How does a small protein hold on to a surface made mostly of charged and polar side chains? That was the problem posed by this site on a LytTR family transcriptional regulator from Chitinophagaceae. Arginines and lysines crowded one part of it, serines lined another, and greasy side chains were scarce. Polar groups are already comfortable in water, so a binder has to offer them something at least as good.

The target sequence, possibly a single domain of the protein: MNLIHIPTNKGVKVVMPQNIIRIEASSSYCKVYFDNEYPLTVAKILHWFEEKLSDDFFYRIHRTHLVNRHFISEVSADYKLTLLNGEQFQVSKRKKNMFRSKVA

The starting design, a helical minibinder of 92 residues: MPEELSDKDVDLLLQFVFDVIEPLLQSDDPNLRRAGSQMMRMLEQFAGDEDDDEEAIYRFFQQIIDFLERNGLTEEARELRRRLIRALRRNQ

Computed backbone of the complex, before any changes:
Amino acid sequence: MNLIHIPTNKGVKVVMPQNIIRIEASSSYCKVYFDNEYPLTVAKILHWFEEKLSDDFFYRIHRTHLVNRHFISEVSADYKLTLLNGEQFQVSKRKKNMFRSKVA
Amino acid sequence: MPEELSDKDVDLLLQFVFDVIEPLLQSDDPNLRRAGSQMMRMLEQFAGDEDDDEEAIYRFFQQIIDFLERNGLTEEARELRRRLIRALRRNQ
Repeated sequence: MNLIHIPTNKGVKVVMPQNIIRIEASSSYCKVYFDNEYPLTVAKILHWFEEKLSDDFFYRIHRTHLVNRHFISEVSADYKLTLLNGEQFQVSKRKKNMFRSKVA
Repeated sequence: MPEELSDKDVDLLLQFVFDVIEPLLQSDDPNLRRAGSQMMRMLEQFAGDEDDDEEAIYRFFQQIIDFLERNGLTEEARELRRRLIRALRRNQ
């Protein structure tokens, strides 16, 4: 288990990656969504998270979305993801080949 | 053969756009503040757009470049264009 140290406006938050559901890029920041905590706003680009998190488990499905595979409950034939919490995300056209290679 | 911008390059280009916006929003010149506000709206709309193909991404950066030029921010437009061209050449 590799902890990630996320800078925040209040200091540094030490996070277990398995608790991260997804990360969403918005304007100049990202929001980190957790299974059991409030979302965290981080002044980093989404690629910063991709460098810190394992690409075996965190998939860039859109220029604005990085999703933890462990929270995906269903993948439709047209690559719409349903998460365990019921949220749905469409894998973008340019990401479908990468996503297909990662899933069976 | 990837002829598209990488995720890293798109993220870095967007960061540059934000870096241009920030001082505009802080400017004493109300025209520059208005330009910064409009660019922020363009950036926010792009972030919310589900359309994520290469043409949409390229079109967004061209729109920003054109906006910068129309508002007399020619050095910023030139720099964004240079970065966009470099990123396209790195898409190997």

All structures and outcomes here were computed rather than measured, with each effect judged by comparing predicted interfaces.

In the starting model, the binder's first helix lay against target Ile45 and His47. Its Asp7 formed salt bridges with target Arg94 and Lys95, and its Asp11 with target Arg60. An acidic loop between the binder's second and third helices ran past target His62, Arg63 and Arg94. A script chose the replacements, applying each step to the current lead.

Step 1, Asp49Ser in the acidic loop, left the ranking essentially unchanged. Both residues hydrogen-bonded to target Arg63 through their backbone, which probably explains why the carboxylate could be spared here. The starting design remained the current lead.

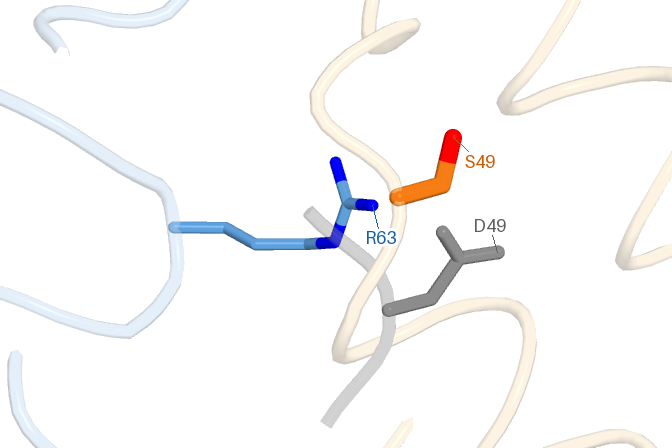
Asp49Ser beside target Arg63, with the old side chain in gray, the new one in orange and the target in blue. Here and below, any dashes link polar atoms that lie close in one sampled model; the text counts only contacts that most of the models share.

Step 2, Lys8Ile in the first helix, underperformed in silico and was dropped. Isoleucine rested against target His47 just as lysine had, and binder Glu50 even gained a contact with target Gln90, so the contacts did not explain the decline. Possibly a flexible, positive side chain was better suited to a target helix bearing Glu50 and Glu51.

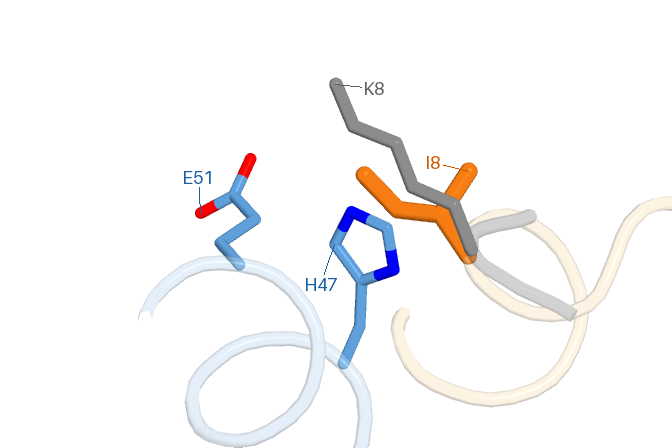
Lys8Ile with target His47 and Glu51.

In step 3, Leu12Lys came out level with the current lead and was not kept. Leucine, a turn further along the first helix, had leaned on target Ile45, whereas lysine only grazed it. Loosening this hydrophobic contact apparently cost little.

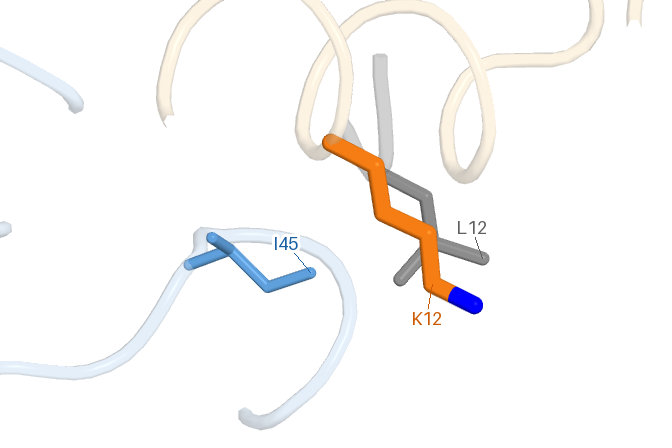
Leu12Lys next to target Ile45.

Step 4 tried Leu12Met, which also made no real difference to the prediction. Methionine preserved the greasy character of the position but hardly reached target Ile45. With both a charged and a nonpolar substitute tolerated, Leu12 looked like a minor contributor, though it stayed in place.

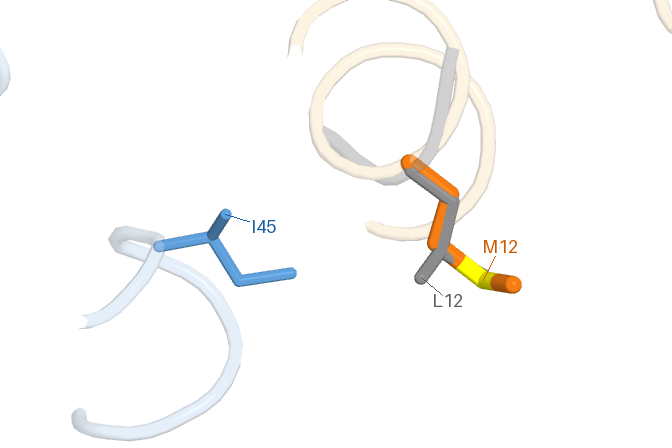
Leu12Met next to target Ile45.

Step 5, Ala47Met in the second helix, was predicted to improve binding. Alanine's methyl group had only brushed target Thr64, while methionine settled against Ala25, Ser26 and Thr64 of the target. Those small residues probably left room that a long, flexible side chain could fill without burying a charge. Binder Asp53 also gained a salt bridge with target Lys93. This variant became the current lead.

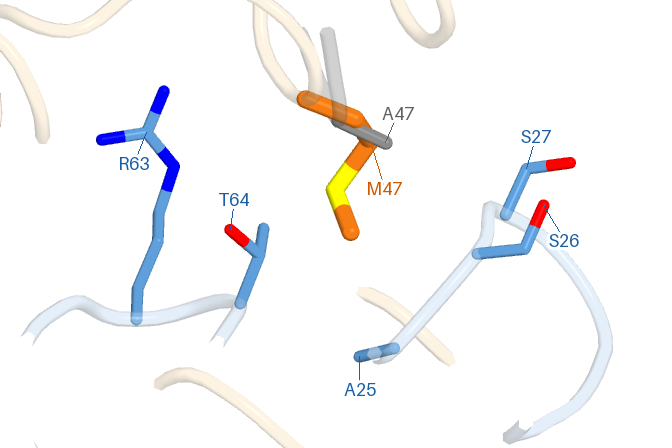
Ala47Met among target Ala25, Ser26, Ser27, Arg63 and Thr64.

Step 6, Glu50Asn in the binder's acidic loop, ranked about the same and was set aside. The backbone hydrogen bond to target His62 survived the shorter, neutral side chain, suggesting that the charge was doing little. Elsewhere, binder Gln15 eased away from target Ile45.

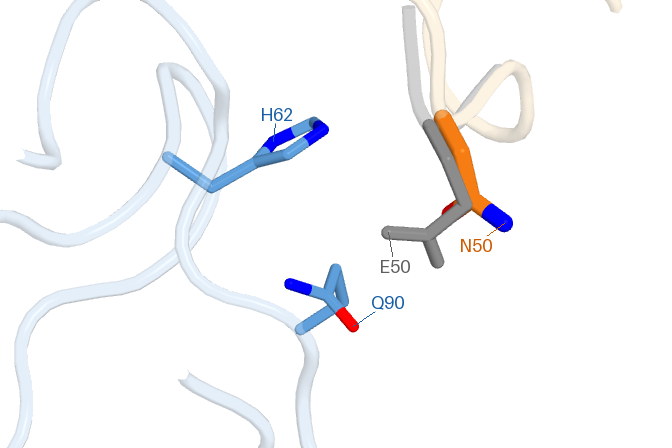
Binder Glu50Asn with target His62 and Gln90.

In step 7, Gln15Phe came out far behind in the prediction and was discarded. Glutamine, in the first helix, had lain against target Ile45. A phenyl ring might seem a natural partner for isoleucine, yet the binder could no longer be placed reliably on the target. The rigid ring may have been too bulky, although no trustworthy structure was available to show it.

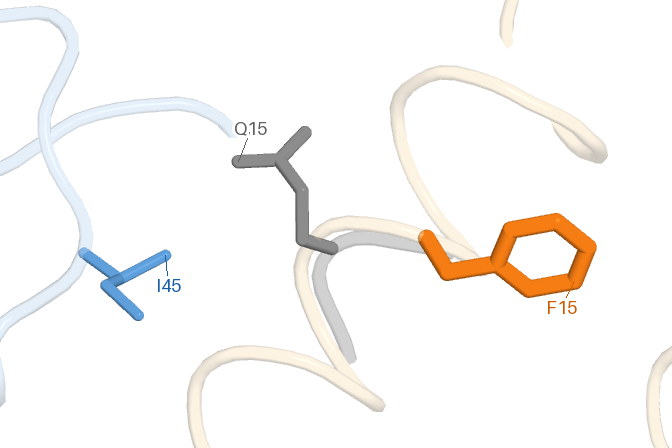
Gln15Phe near target Ile45, with the variant laid onto the earlier design's pose.

Step 8, Asp11Pro + Phe46Gln + Asp52Glu + Glu54Arg, ranked far lower and gave no dependable binding arrangement. Binder Asp11 had paired with target Arg60 and hydrogen-bonded to the backbone of target His47. Phe46, in the second helix, had engaged target Arg63, and loop residue Asp52 had bridged target Arg63 and Arg94 while hydrogen-bonding to Ser92. Glu54, in the third helix, had merely skimmed target Arg94. Proline could have distorted the first helix, and arginine added positive charge near a positive surface, but the blame could not be assigned to any one replacement. None was kept.

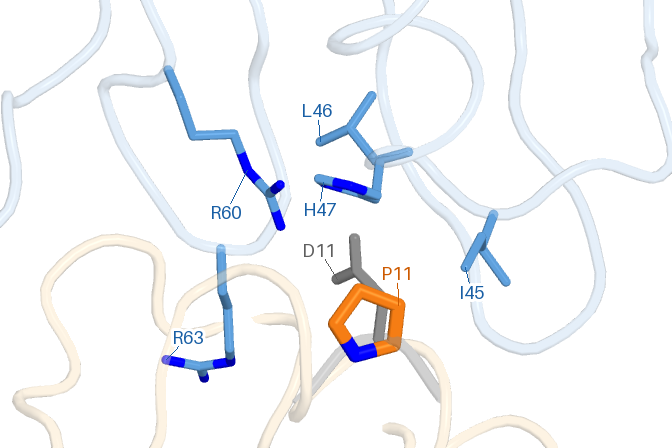
Asp11Pro laid onto the earlier design's pose, with target Ile45, Leu46, His47, Arg60 and Arg63.

Step 9, Phe18Val + Glu50Lys + Asp52Asn + Asp53Gln, was predicted to impair binding severely, again leaving the binder's position uncertain. Phe18, in the first helix, had covered target Ser27 and Ser28. In the loop, Glu50 had made a backbone hydrogen bond to target His62, while Asp52 and Asp53 had supplied salt bridges to target Arg63, Arg94 and Lys93. Neutralizing or reversing those charges plausibly spoiled the electrostatic match, though losing the aromatic ring may also have mattered. The current lead stood.

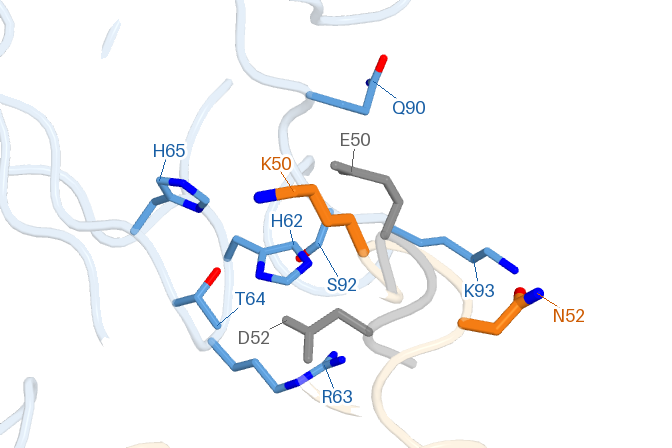
Asp52Asn and Glu50Lys laid onto the earlier design's pose, with target residues including His62, Arg63, Ser92 and Lys93.

Step 10, Asp11Thr alone, underperformed by a wide margin and was rejected. Aspartate had touched target Ile45, accepted a hydrogen bond from the backbone of His47 and paired with Arg60, despite lying close to the target's negative Glu50. With threonine, no convincing complex emerged. A neutral, branched side chain cannot make that salt bridge and is less comfortable in a helix, so Asp11 appeared to be an anchor. Its loss alone might have been enough to account for step 8.

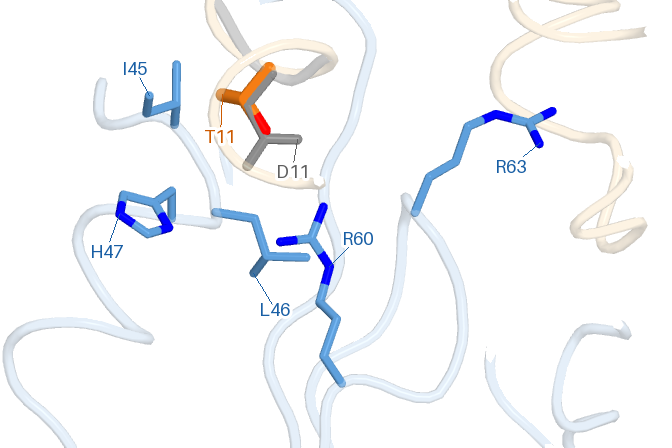
Asp11Thr laid onto the earlier design's pose, with target Ile45, Leu46, His47, Arg60 and Arg63.

Step 11, Gly48Gln at the end of the second helix, outperformed the current lead in silico and took its place. Neither residue made lasting contact with the target, so the benefit was presumably indirect. Glutamine favors a helix more than glycine does and may have steadied this segment. Neighboring Met47 now reached target Ser27 and binder Asp11 pressed against target His47, while binder Ile57 drew back from target Arg94.

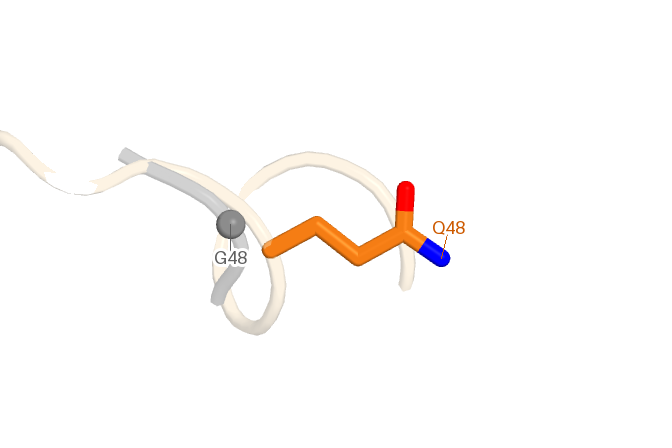
Gly48Gln, with no target residue close enough to be drawn.

Step 12 repeated Asp49Ser, and this time it ranked lower, so aspartate stayed. The backbone hydrogen bond to target Arg63 was present before and after, leaving no visible cause. The binder had acquired Met47 and Gln48 since step 1, and the effect of the replacement evidently depended on its neighbors.

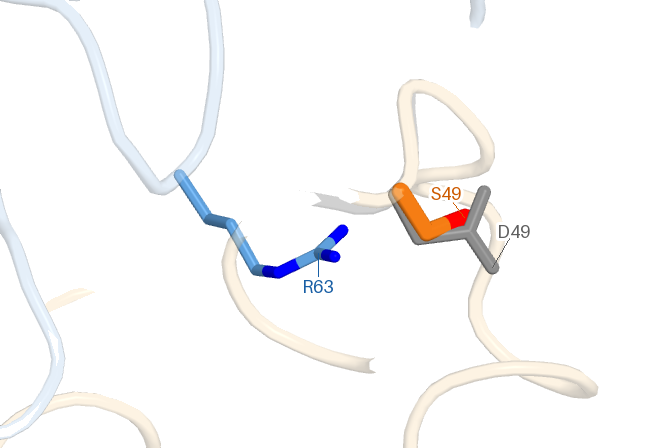
Asp49Ser beside target Arg63.

Step 13, Leu5Ile + Val10Glu + Asp49Ser + Glu50Asn, came out ahead in the prediction, and the whole set was carried forward. Neither Leu5, near the binder's amino terminus, nor Val10, in the first helix, had consistently touched the target. Now Ile5 made a backbone hydrogen bond to target Arg94, and Glu10 lay along target Arg63 in a salt bridge. In the acidic loop, the backbone of Ser49 bonded to target His62 as well as Arg63. Asn50 hydrogen-bonded to target His62, rested on Gln90 and paired backbone to backbone with Lys93.

Other binder residues shifted too. Glu4 settled against target Arg94, Phe18 against Ser27 and Met47 against Thr64, while Asp52 let go of target His62 and the backbone of Arg63. The new acid at position 10 was a tempting explanation, since neither Asp49Ser nor Glu50Asn had helped alone. But Val10Glu was never tested separately, so the credit belonged to the combination.

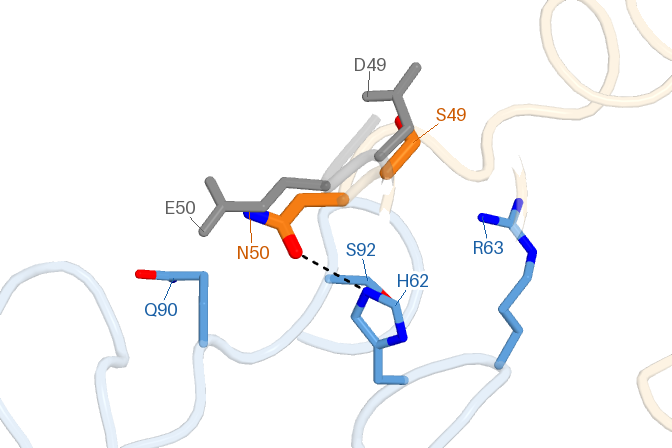
Glu50Asn and Asp49Ser with target His62, Arg63, Gln90 and Ser92, the old binder laid onto the new pose.

In step 14, Gln15His ranked far below the current lead and was not adopted. Glutamine had made only glancing contact with target Ser27, Ser28 and Ile45, and histidine made none that persisted. Such a small loss hardly explained so large a drop. Taken with Gln15Phe, it suggested that this position tolerated a slender, flexible amide much better than a ring.

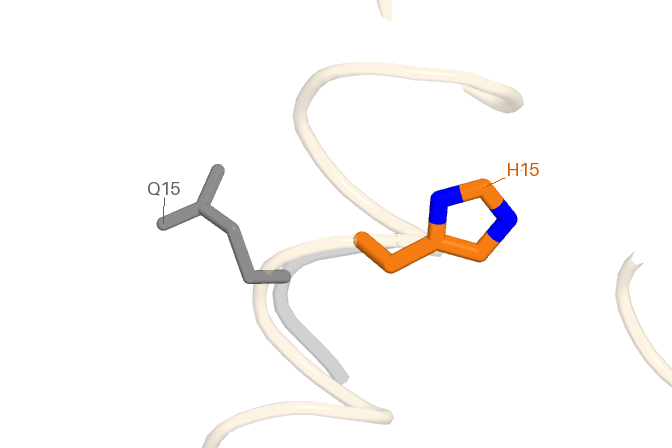
Gln15His, with the old binder laid onto the new pose and no target residue near enough to be drawn.

Step 15, Ile5Ala + Asp11Glu + Asn50Phe + Ile57Val, fell far behind in silico and was discarded. Ala5 lacked the backbone hydrogen bond to target Arg94, and binder Glu4 lost its salt bridge to that arginine, although Glu10 gained one. Glu11 kept the aspartate's interactions and also lay against target Leu46 and His47, but binder Asp7 slipped off target Arg60. Phe50 retained the backbone link to target Lys93 and covered His62, Gln90 and Ser92, giving up the hydrogen bond to His62. Val57, in the third helix, remained as marginal as isoleucine. The added packing may have been poor compensation for lost polar bonds, though no single cause could be isolated.

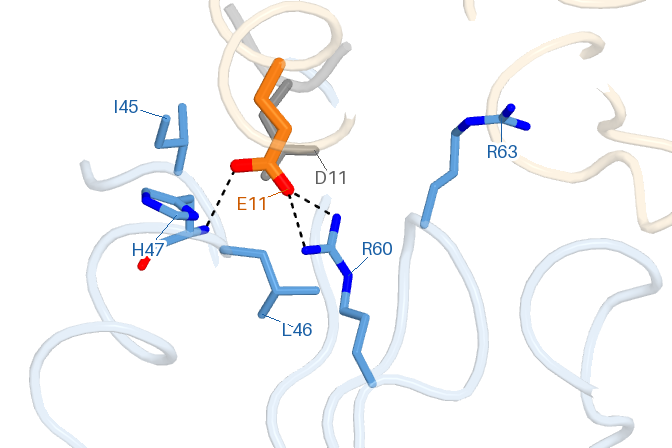
Asp11Glu with target Ile45, Leu46, His47, Arg60 and Arg63.

Step 16, Ser49His, was predicted to impair binding, and serine was retained. The loop backbone kept its hydrogen bond to target His62 but lost the one to Arg63, and binder Asp53 no longer nestled against target Lys93. New salt bridges, from binder Glu10 to target Arg94 and from binder Asp51 to target Lys93, did not make up the difference. Position 49 may have acted through the shape of the loop, which would also fit the context dependence of Asp49Ser.

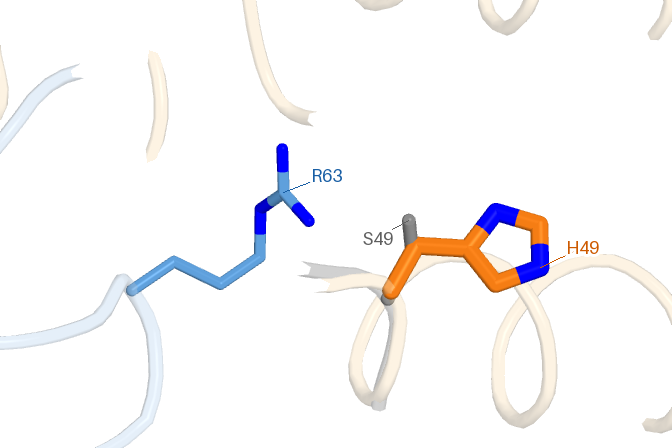
Ser49His beside target Arg63.

Step 17, Glu54Asp in the third helix, roughly tied with the current lead and was not taken up. Glutamate had had no regular partner on the target, whereas aspartate formed a salt bridge with target Arg94. That arginine was already paired with binder Glu4 and Asp7, so another acid perhaps had little to add.

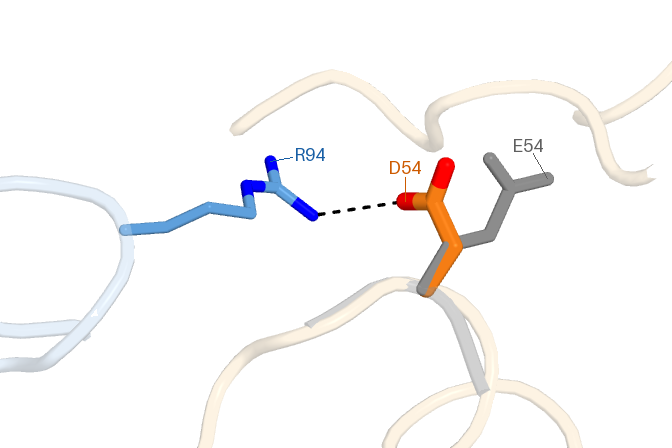
Glu54Asp beside target Arg94.

In step 18, Leu68Met had no appreciable effect on the ranking, and leucine stayed. Neither side chain engaged the target from this position in the third helix, and exchanging similarly sized hydrophobic residues presumably left the fold intact.

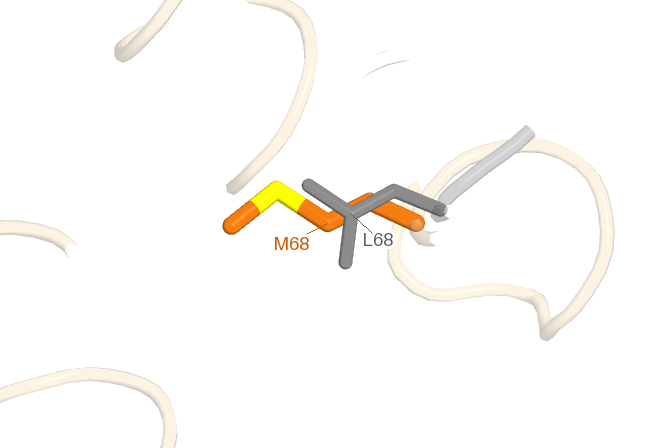
Leu68Met, with no target residue close enough to appear.

The best design overall was the one from step 13, carrying Leu5Ile + Val10Glu + Ala47Met + Gly48Gln + Asp49Ser + Glu50Asn. It ranked far higher than the starting design, and its interface was predicted with confidence.

Its sequence: MPEEISDKDEDLLLQFVFDVIEPLLQSDDPNLRRAGSQMMRMLEQFMQSNDDDEEAIYRFFQQIIDFLERNGLTEEARELRRRLIRALRRNQ

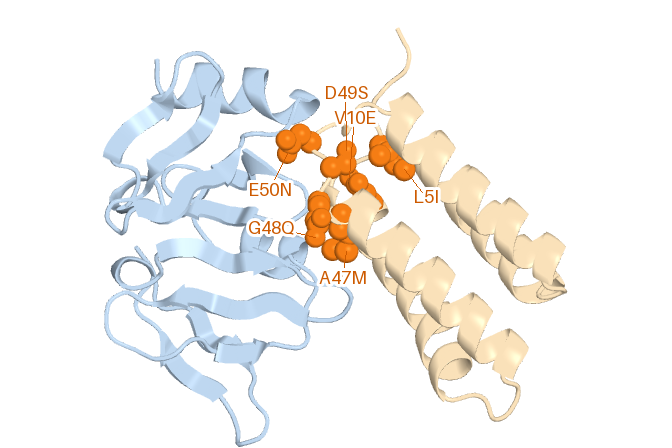
The whole final complex, with the target in pale blue, the binder in pale orange and the side chains that differ from the start as orange spheres.

Against this target, the predictions favored well-placed acids facing the basic side chains. Binder Asp11, tied to target Arg60 and the backbone of His47, had the strongest support, since every variant that replaced it fell far behind. In the final model, binder Glu4 and Asp7 paired with target Arg94, Glu10 with Arg63, Asp7 and Asp52 with Lys95, and Asp53 with Lys93, although these acids were not tested individually. Nonpolar packing came from binder Phe18 on target Ser27 and Ser28, Phe46 on target Arg63, and a long, flexible side chain at position 47 reaching target Ser26 and Thr64.

The predictions also favored glutamine over glycine at binder position 48 and, as part of a combination, small polar residues at 49 and 50, where the loop backbone bonded to target His62, Arg63 and Lys93. Binder positions 12, 54 and 68 tolerated the single replacements tried. The things to avoid, by the same computed evidence, were rings in place of Gln15, isoleucine in place of Lys8, histidine at position 49, and changes that stripped negative charge from Asp11 or, probably, from Asp52 and Asp53.